Engineer: The target is a bacterial DUF1858 domain-containing protein: MKVLDLKKSLKEIVEEHPEVLDIMKELGFNEIVKPGMINTVGRVMTIPKGALMRGIDLDKIKETFKSKGFEIKD

The starting nanobody, numbered sequentially along its chain, is: EVQLVESGGGLVQAGGSLRLSCAASGSIEDDDILGWYRQAPGKQRVVVASILGDVLKIYSNSVKGRFTISRDNAKNTVYLQMNSLKPEDTAVYYCWLLDSSDEQYWGQGTQVTVSS

In silico complex, binder last:
């Protein structure tokens, strides 16, 4: 069982679960998937913060991750 | 508690420009997220532009290429340069800050009216 801890930085989450980067791309987070961005911005970015910056419903993002086999930890 | 005060709104003809400013009552940190939301009459408040540090700027599709967000942490201020304004840009524009503790702060809003 894979756990997605929403308090962790995006960089930490991607290091633990590399497939998260592709899932974020599917959700429309195209800026963070660019080369070098995960190692800079990704150190301070979290999934909830990214959702707010883009105006995307966090619950929709959680549903997508659950469908990919993640359990959400807040 | 952070207080945000917008200024620079007004009435402008289509095709014109306005520059919105938002002054924060406290220090703005590099990892604070700042942005602008707008709300047209009868509609939901929606994001217009967001900025994290000086590296990540995100714009809604409707304003991309016309609006520019910037920040000056030394002045505790965030800006929105609005060019090529359209009547559909008419709204109350709200300054918005998300701090490192996930607390959100909103300004009082400033009216922007774009006449044809």
């Amino acid at each position: 069982m894979k756990v997605l801890d929403l308090k962790k930085s995006l960089k930490e989450i991607v290091e633990e679960h590399p497939e998260v980067l592709d899932i974020m791309k599917e959700l429309g987070f195209n800026e963070i998937v660019k080369p070098g961005m995960i190692n800079t911005v990704g150190r301070v970015m979290t999934i909830p913060k990214g959702a707010l910056m883009r105006g995307i419903d966090l619950d929709k993002i959680k549903e997508t991750f659950k469908s990919k086999g993640f359990e959400i930890k807040d | 508690e952070v207080q945000l005060v917008e200024s620079g709104g007004g009435l402008v003809q289509a095709g014109g420009s306005l520059r919105l400013s938002c002054a924060a009552s406290g220090s703005i940190e590099d990892d604070d997220i700042l942005g602008w939301y707008r709300q047209a009459p009868g509609k939901q408040r929606v994001v217009v532009a967001s900025i994290l540090g000086d590296v990540l700027k995100i714009y809604s599709n409707s304003v991309k290429g016309r609006f520019t967000i910037s920040r000056d942490n030394a002045k505790n201020t965030v800006y929105l340069q609005m060019n090529s304004l359209k009547p559909e840009d008419t709204a109350v524009y709200y300054c918005w800050l998300l701090d490192s503790s996930d607390e959100q702060y909103w300004g009082q809003g400033t009216q922007v009216t774009v006449s044809s």

Analyst: All structures and outcomes here are computed predictions, plausible but not verified by measurement.

Engineer: Is binding lost with the binder changes S50T, L98Y and D99E?

Analyst: Yes, predicted binding declines. Thr50 keeps the hydrogen bond to the backbone of target Met53, and Tyr98 still lies against target Lys49 and Leu52. Position 99 loses its faint touch on Lys49, while binder Val47 gains target Gly55. These contacts don't explain the decline, and the starting design remains the incumbent.

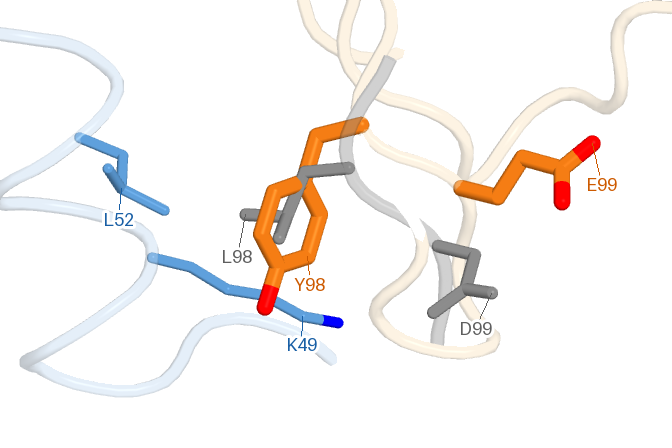
L98Y and D99E beside target Lys49 and Leu52, with old side chains gray, new ones orange and target residues blue. Only one of the repeated predictions is pictured each time, with dashes for its possible hydrogen bonds; only those that persist from model to model count as bonds in the text.

Engineer: How do I58K, D99Y and D102W affect recognition of the target?

Analyst: Predicted recognition suffers badly, and the candidate cannot be placed reliably. Binder Ile58 rests against target Met53 and Arg54 in the incumbent, whereas Asp99 and Asp102 only graze target Lys49. A lysine near Arg54 might be repelled, but the two new aromatics could also be responsible.

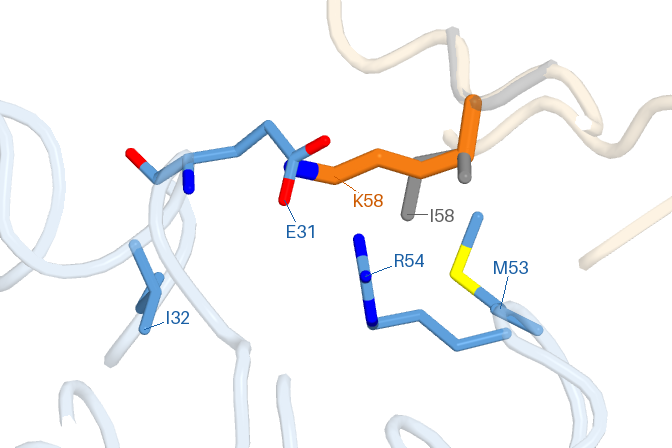
I58K laid onto the earlier design's pose, with target Glu31, Ile32, Met53 and Arg54.

Engineer: Does the D99T candidate retain less affinity than the incumbent?

Analyst: No, it is predicted to hold more, so D99T carries forward. Like the aspartate, this CDR3 threonine only brushes target Lys49, but neighbouring binder Ser100 gains a backbone hydrogen bond to that lysine. The benefit may come from how the loop sits.

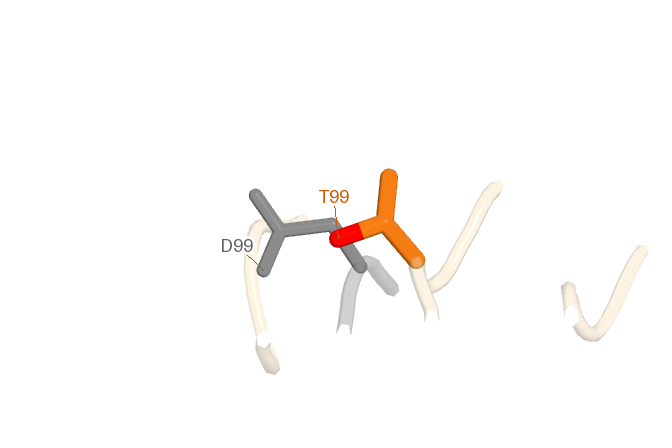
D99T, with no target residue close enough to be drawn.

Engineer: Would G53R bind better or worse than the incumbent?

Analyst: Better, by prediction, and it is kept. The CDR2 glycine has no lasting contact, while arginine just reaches target Thr40 and Val44. Binder Leu56 also gains target Ile32, so a small adjustment of the loop may contribute.

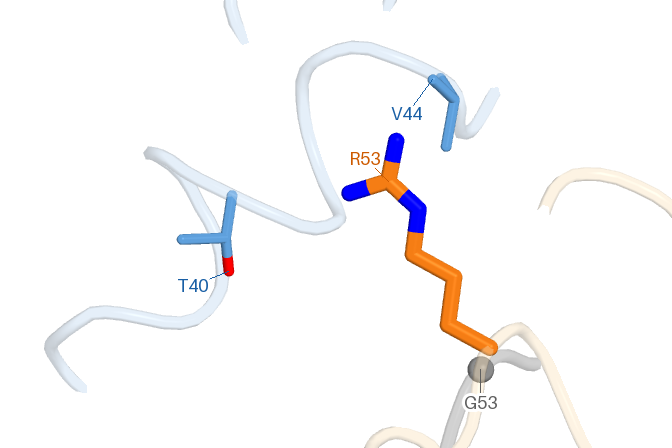
G53R with target Thr40 and Val44.

Engineer: Judge L98F: does binding drop?

Analyst: Yes, modelled binding drops. Both side chains meet target Lys49 and Leu52, though binder Leu56 loses target Ile32. A flat, rigid ring presumably fits this helical surface less well than branched leucine.

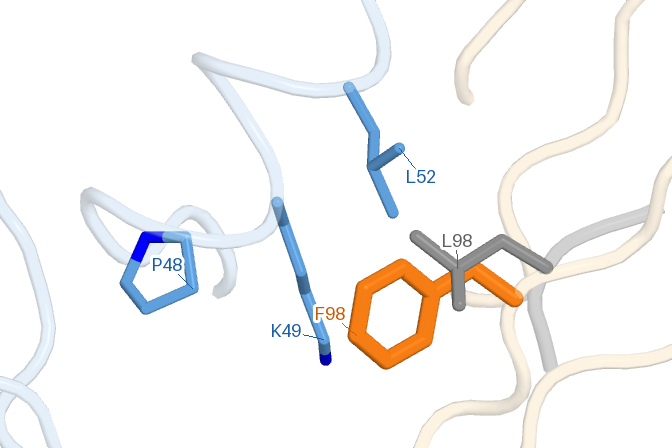
L98F with target Pro48, Lys49 and Leu52.

Engineer: Is binding lost with I51V?

Analyst: No, it is predicted to be preserved, and the incumbent stays. Either residue only skims target Met53, and binder Leu56 trades target Ile32 for Met37. Trimming this CDR2 side chain seems to matter little.

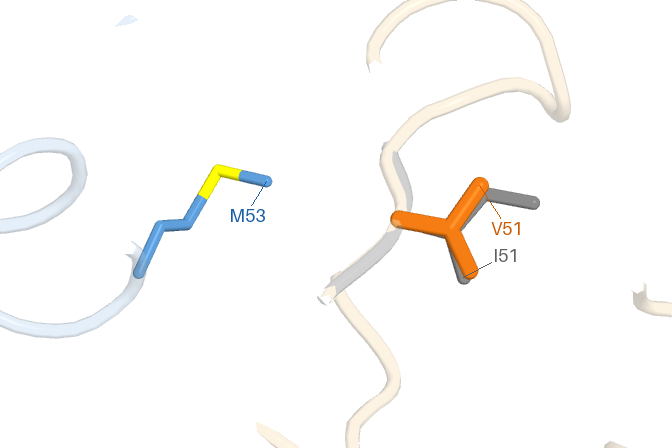
I51V with target Met53.

Engineer: Help me understand what I33E, R53H and L98N do to recognition.

Analyst: Recognition is expected to suffer. In CDR1, Glu33 still meets target Lys49 and Met53, while in CDR2, His53 grazes target Val41 and Val44 instead of Thr40 and Val44. Asn98 keeps target Leu52 but lets go of Lys49. Binder Thr99 gains a backbone hydrogen bond to that lysine, and binder Leu56 loses target Ile32. Replacing two hydrophobic contact residues with polar ones is a plausible cost, but no change is isolated.

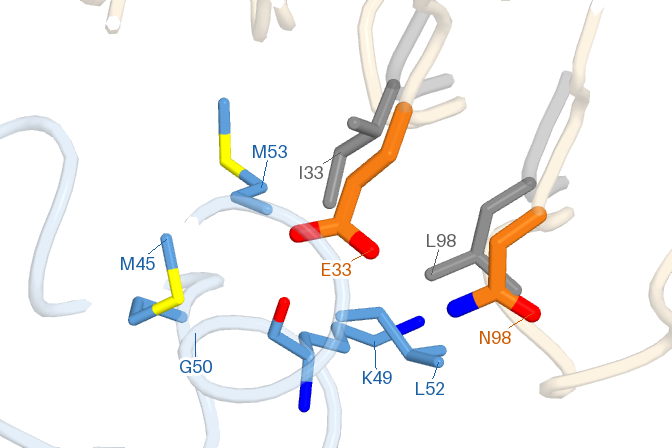
I33E and L98N with target Met45, Lys49, Gly50, Leu52 and Met53.

Engineer: Does a candidate with D30S, R53N and V55P retain less affinity?

Analyst: Yes, its predicted affinity is lower. Binder position 30 has no steady contact either way, Asn53 gives up arginine's light touches, and Pro55 meets target Val41 where valine meets Met37. Binder Leu52 and Leu56 lose target Val41 and Ile32, respectively. Proline may reshape CDR2, though its effect can't be separated from the others.

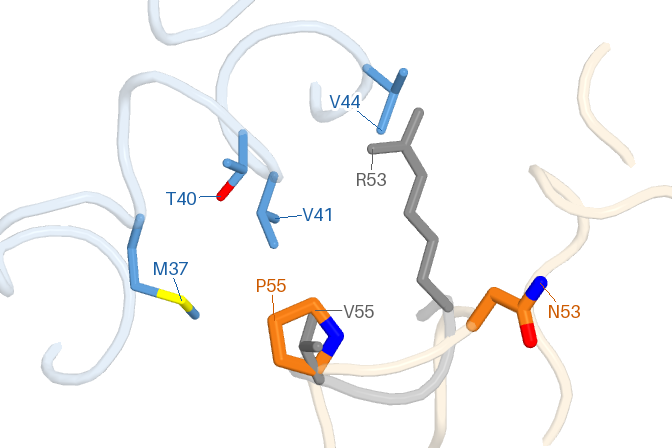
V55P and R53N with target Met37, Thr40, Val41 and Val44.

Engineer: Would S50V, I58L and S100M together bind better or worse?

Analyst: Far worse in the prediction, with no trustworthy arrangement of the complex. Valine's side chain cannot replace binder Ser50's hydrogen bond to target Met53. The other changes alter the side chain lying against target Met53 and Arg54, and enlarge one that grazes target Lys49, so the blame is uncertain.

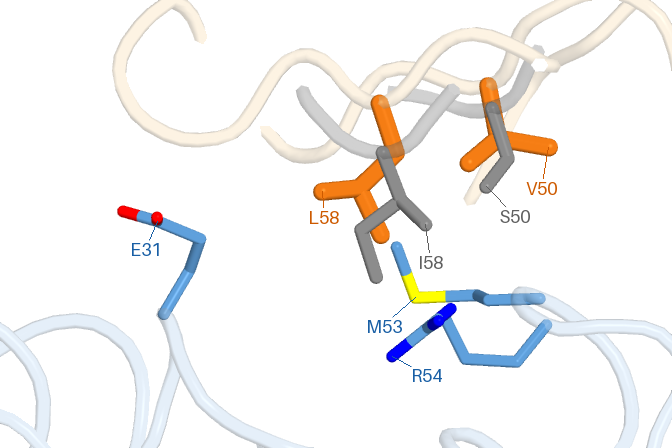
I58L and S50V with target Glu31, Met53 and Arg54.

Engineer: Judge I33W: does binding drop?

Analyst: Yes, predicted binding drops sharply, and no dependable docking emerges. Binder Ile33 nestles against target Lys49 and Met53, where there is probably too little room for tryptophan's double ring.

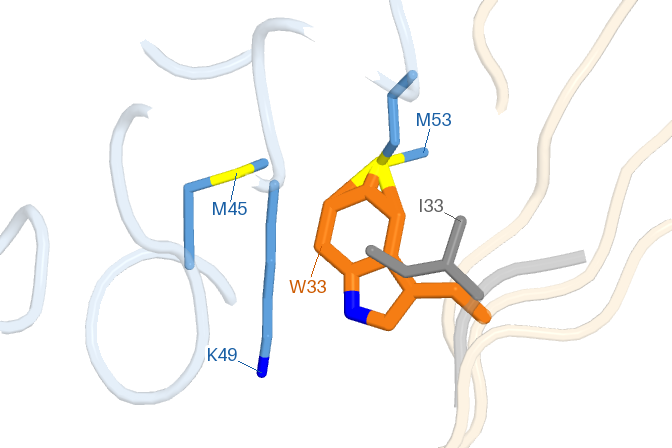
I33W with target Met45, Lys49 and Met53.

Engineer: Is binding lost with S100G?

Analyst: No, computed binding is preserved, though the change isn't adopted. Glycine brushes target Lys49 as serine does, and binder Leu56 gains target Met37. The serine side chain appears dispensable.

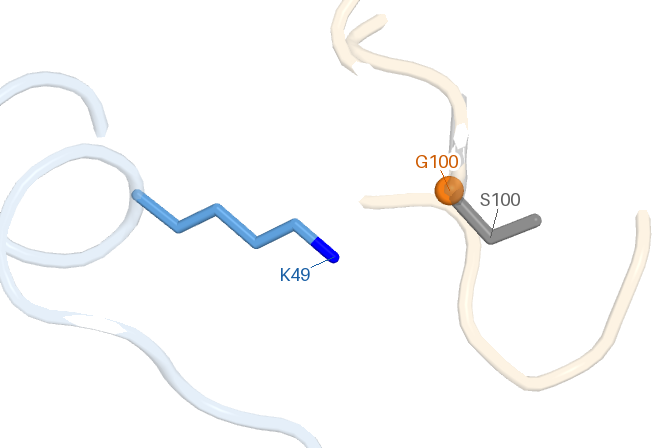
S100G with target Lys49.

Engineer: What is the effect of S50N, R53W and D102E on recognition?

Analyst: Modelled recognition suffers. Asn50 keeps the hydrogen bond to target Met53. Trp53 replaces light touches with packing against target Thr40, Val41 and Val44. Glu102, where aspartate only grazes target Lys49, lies against Pro48 and Lys49 and hydrogen-bonds to target Thr46. Meanwhile, binder Val47 loses target Arg54, and binder Leu56 loses target Ile32. New contacts at the changed positions don't guarantee a better overall fit.

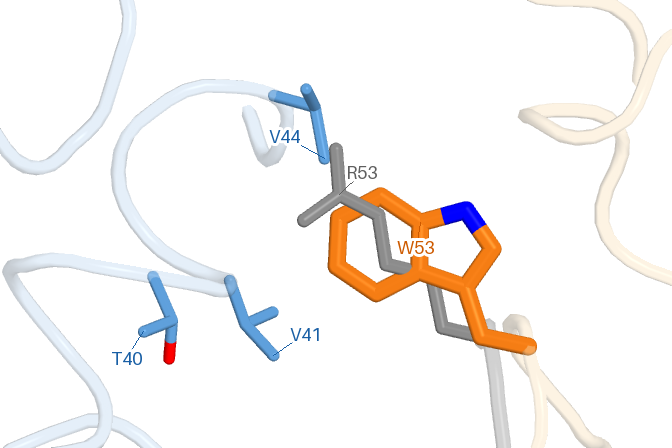
R53W with target Thr40, Val41 and Val44.

Engineer: Does S50N alone retain less affinity than the incumbent?

Analyst: Yes, it is predicted to retain less. The hydrogen bond and packing with target Met53 survive, but binder Val47 loses target Arg54 and Gly55, and binder Leu56 loses target Glu31. The larger amide may keep its bond at the price of displacing its surroundings.

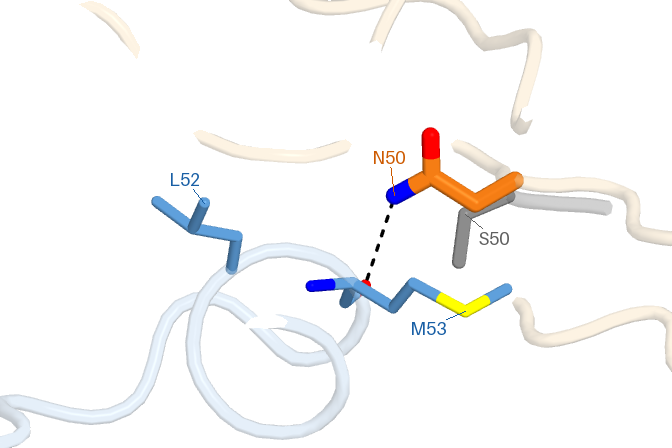
S50N with target Leu52 and Met53.

Engineer: Would D102E alone bind better or worse?

Analyst: Neither; predicted binding is about the same, so Asp102 stays. The longer CDR3 side chain makes fuller contact with target Lys49, but no salt bridge appears despite the opposite charges.

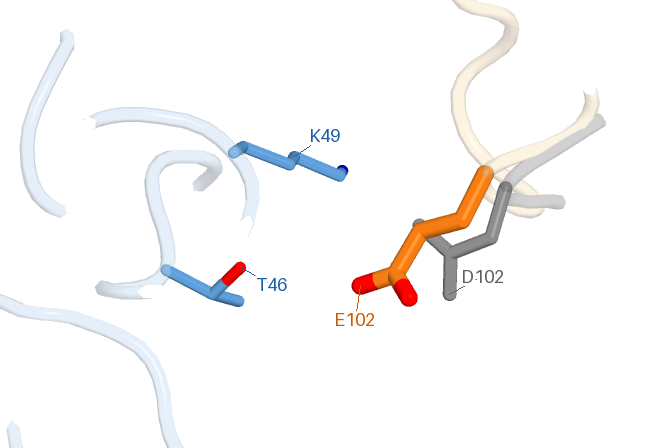
D102E with target Thr46 and Lys49.

Engineer: Judge S50V by itself: does binding drop?

Analyst: Yes, computed binding drops steeply. Valine still touches target Met53 but loses the hydrogen bond to its backbone. Binder Val47 and Leu56 lose the same contacts as with S50N, so the heavier penalty probably reflects the missing bond. Covering a polar backbone group without offering it a partner is generally costly.

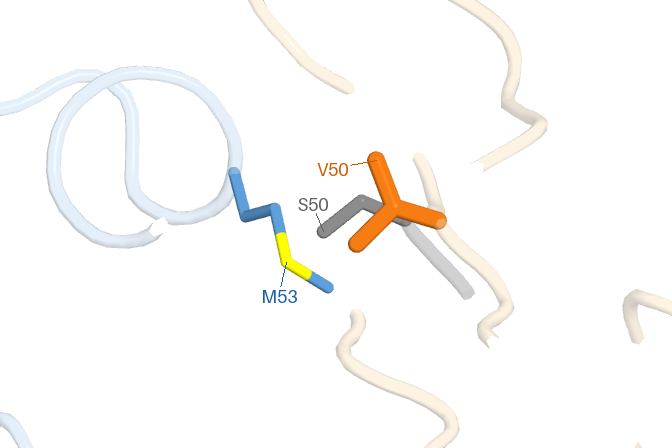
S50V with target Met53.

Engineer: Is binding lost with L98Q?

Analyst: Yes, it is expected to decline. Glutamine keeps target Leu52 but loses Lys49, as asparagine does. Since phenylalanine also fares worse, this position seems to need leucine's shape as well as its hydrophobicity, which suits the hydrocarbon stretch of a lysine.

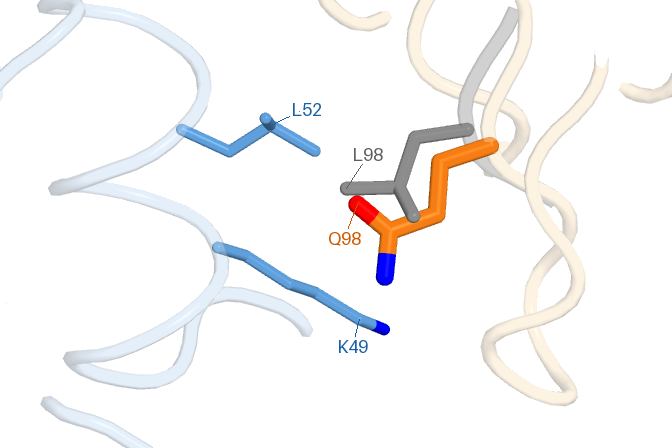
L98Q with target Lys49 and Leu52.

Engineer: How does S100T affect recognition?

Analyst: Predicted recognition looks essentially the same, and the incumbent stands. Threonine, like serine, only skims target Lys49. Binder Leu56 loses target Ile32 without evident cost, which cautions against using that contact alone to explain other outcomes.

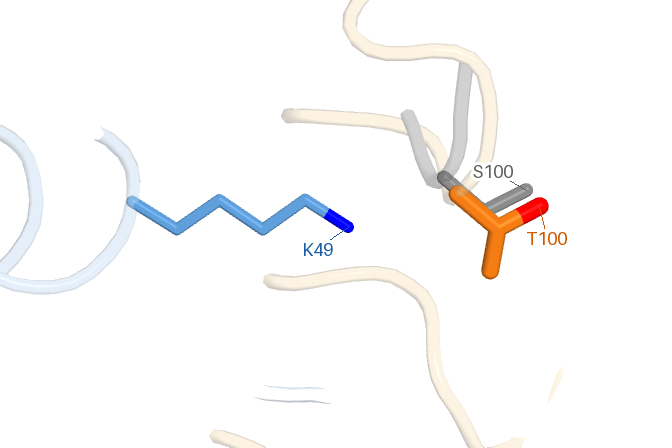
S100T with target Lys49.

Engineer: Does a candidate with D54E, V55S and I58E retain less affinity?

Analyst: No, it is predicted to hold more, and all three changes carry forward. Binder Glu58 gives up isoleucine's contact with target Met53, lies against target Glu31 and Arg54, and forms a salt bridge with that arginine. Binder position 54 still has no steady contact. Ser55 only grazes target Met37 and Val41, where valine rests on Met37, and binder Leu56 picks up that methionine. The salt bridge is an attractive explanation, but no candidate isolates it.

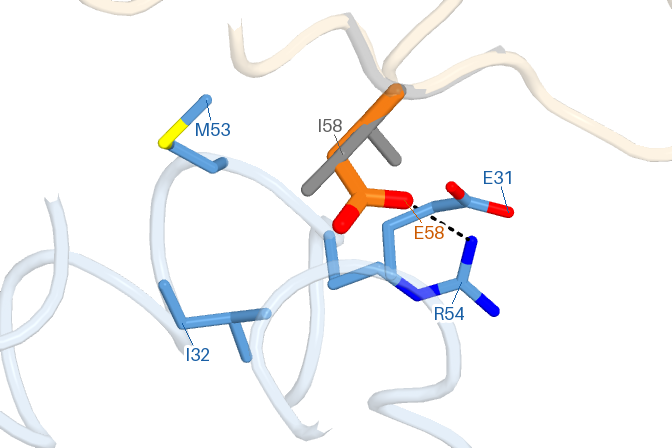
I58E with target Glu31, Ile32, Met53 and Arg54.

Engineer: Which design is best overall?

Analyst: The one carrying G53R, D54E, V55S, I58E and D99T. It is predicted to bind far better than the start, with a confidently modelled interface: EVQLVESGGGLVQAGGSLRLSCAASGSIEDDDILGWYRQAPGKQRVVVASILRESLKEYSNSVKGRFTISRDNAKNTVYLQMNSLKPEDTAVYYCWLLTSSDEQYWGQGTQVTVSS

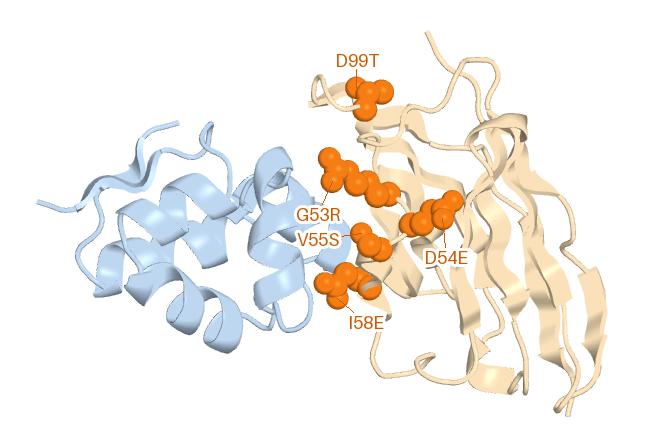
The final complex, with the target pale blue, the binder pale orange and side chains that differ from the start as orange spheres.

Engineer: What does this target want from a binder?

Analyst: The predictions favor hydrophobic cover around its helical Lys49, Leu52 and Met53, supplied by binder Ile33, Leu52, Trp96 and Leu98. Binder Tyr37 and Ser50 add hydrogen bonds to the backbones of target Leu52 and Met53, respectively. Binder Leu56 spans target Glu31, Ile32, Met37, Val41 and Met53, while binder Asp31 and Val47 meet target Val44 and Gly55. Of these binder positions, only 33, 50 and 98 are varied, so the case for the rest comes from contacts alone.

They favor a small hydrogen-bonding serine at binder position 50, and medium-sized aliphatic side chains at 33 and 98. Arginine at 53 and threonine at 99 help despite little direct contact, and glutamate at 58, facing target Arg54, is favored in company with binder Glu54 and Ser55. Positions 51, 100 and 102 tolerate modest changes. Above all, the predictions argue against valine at 50 and tryptophan at 33, and then against asparagine at 50 and aromatic or amide side chains at 98.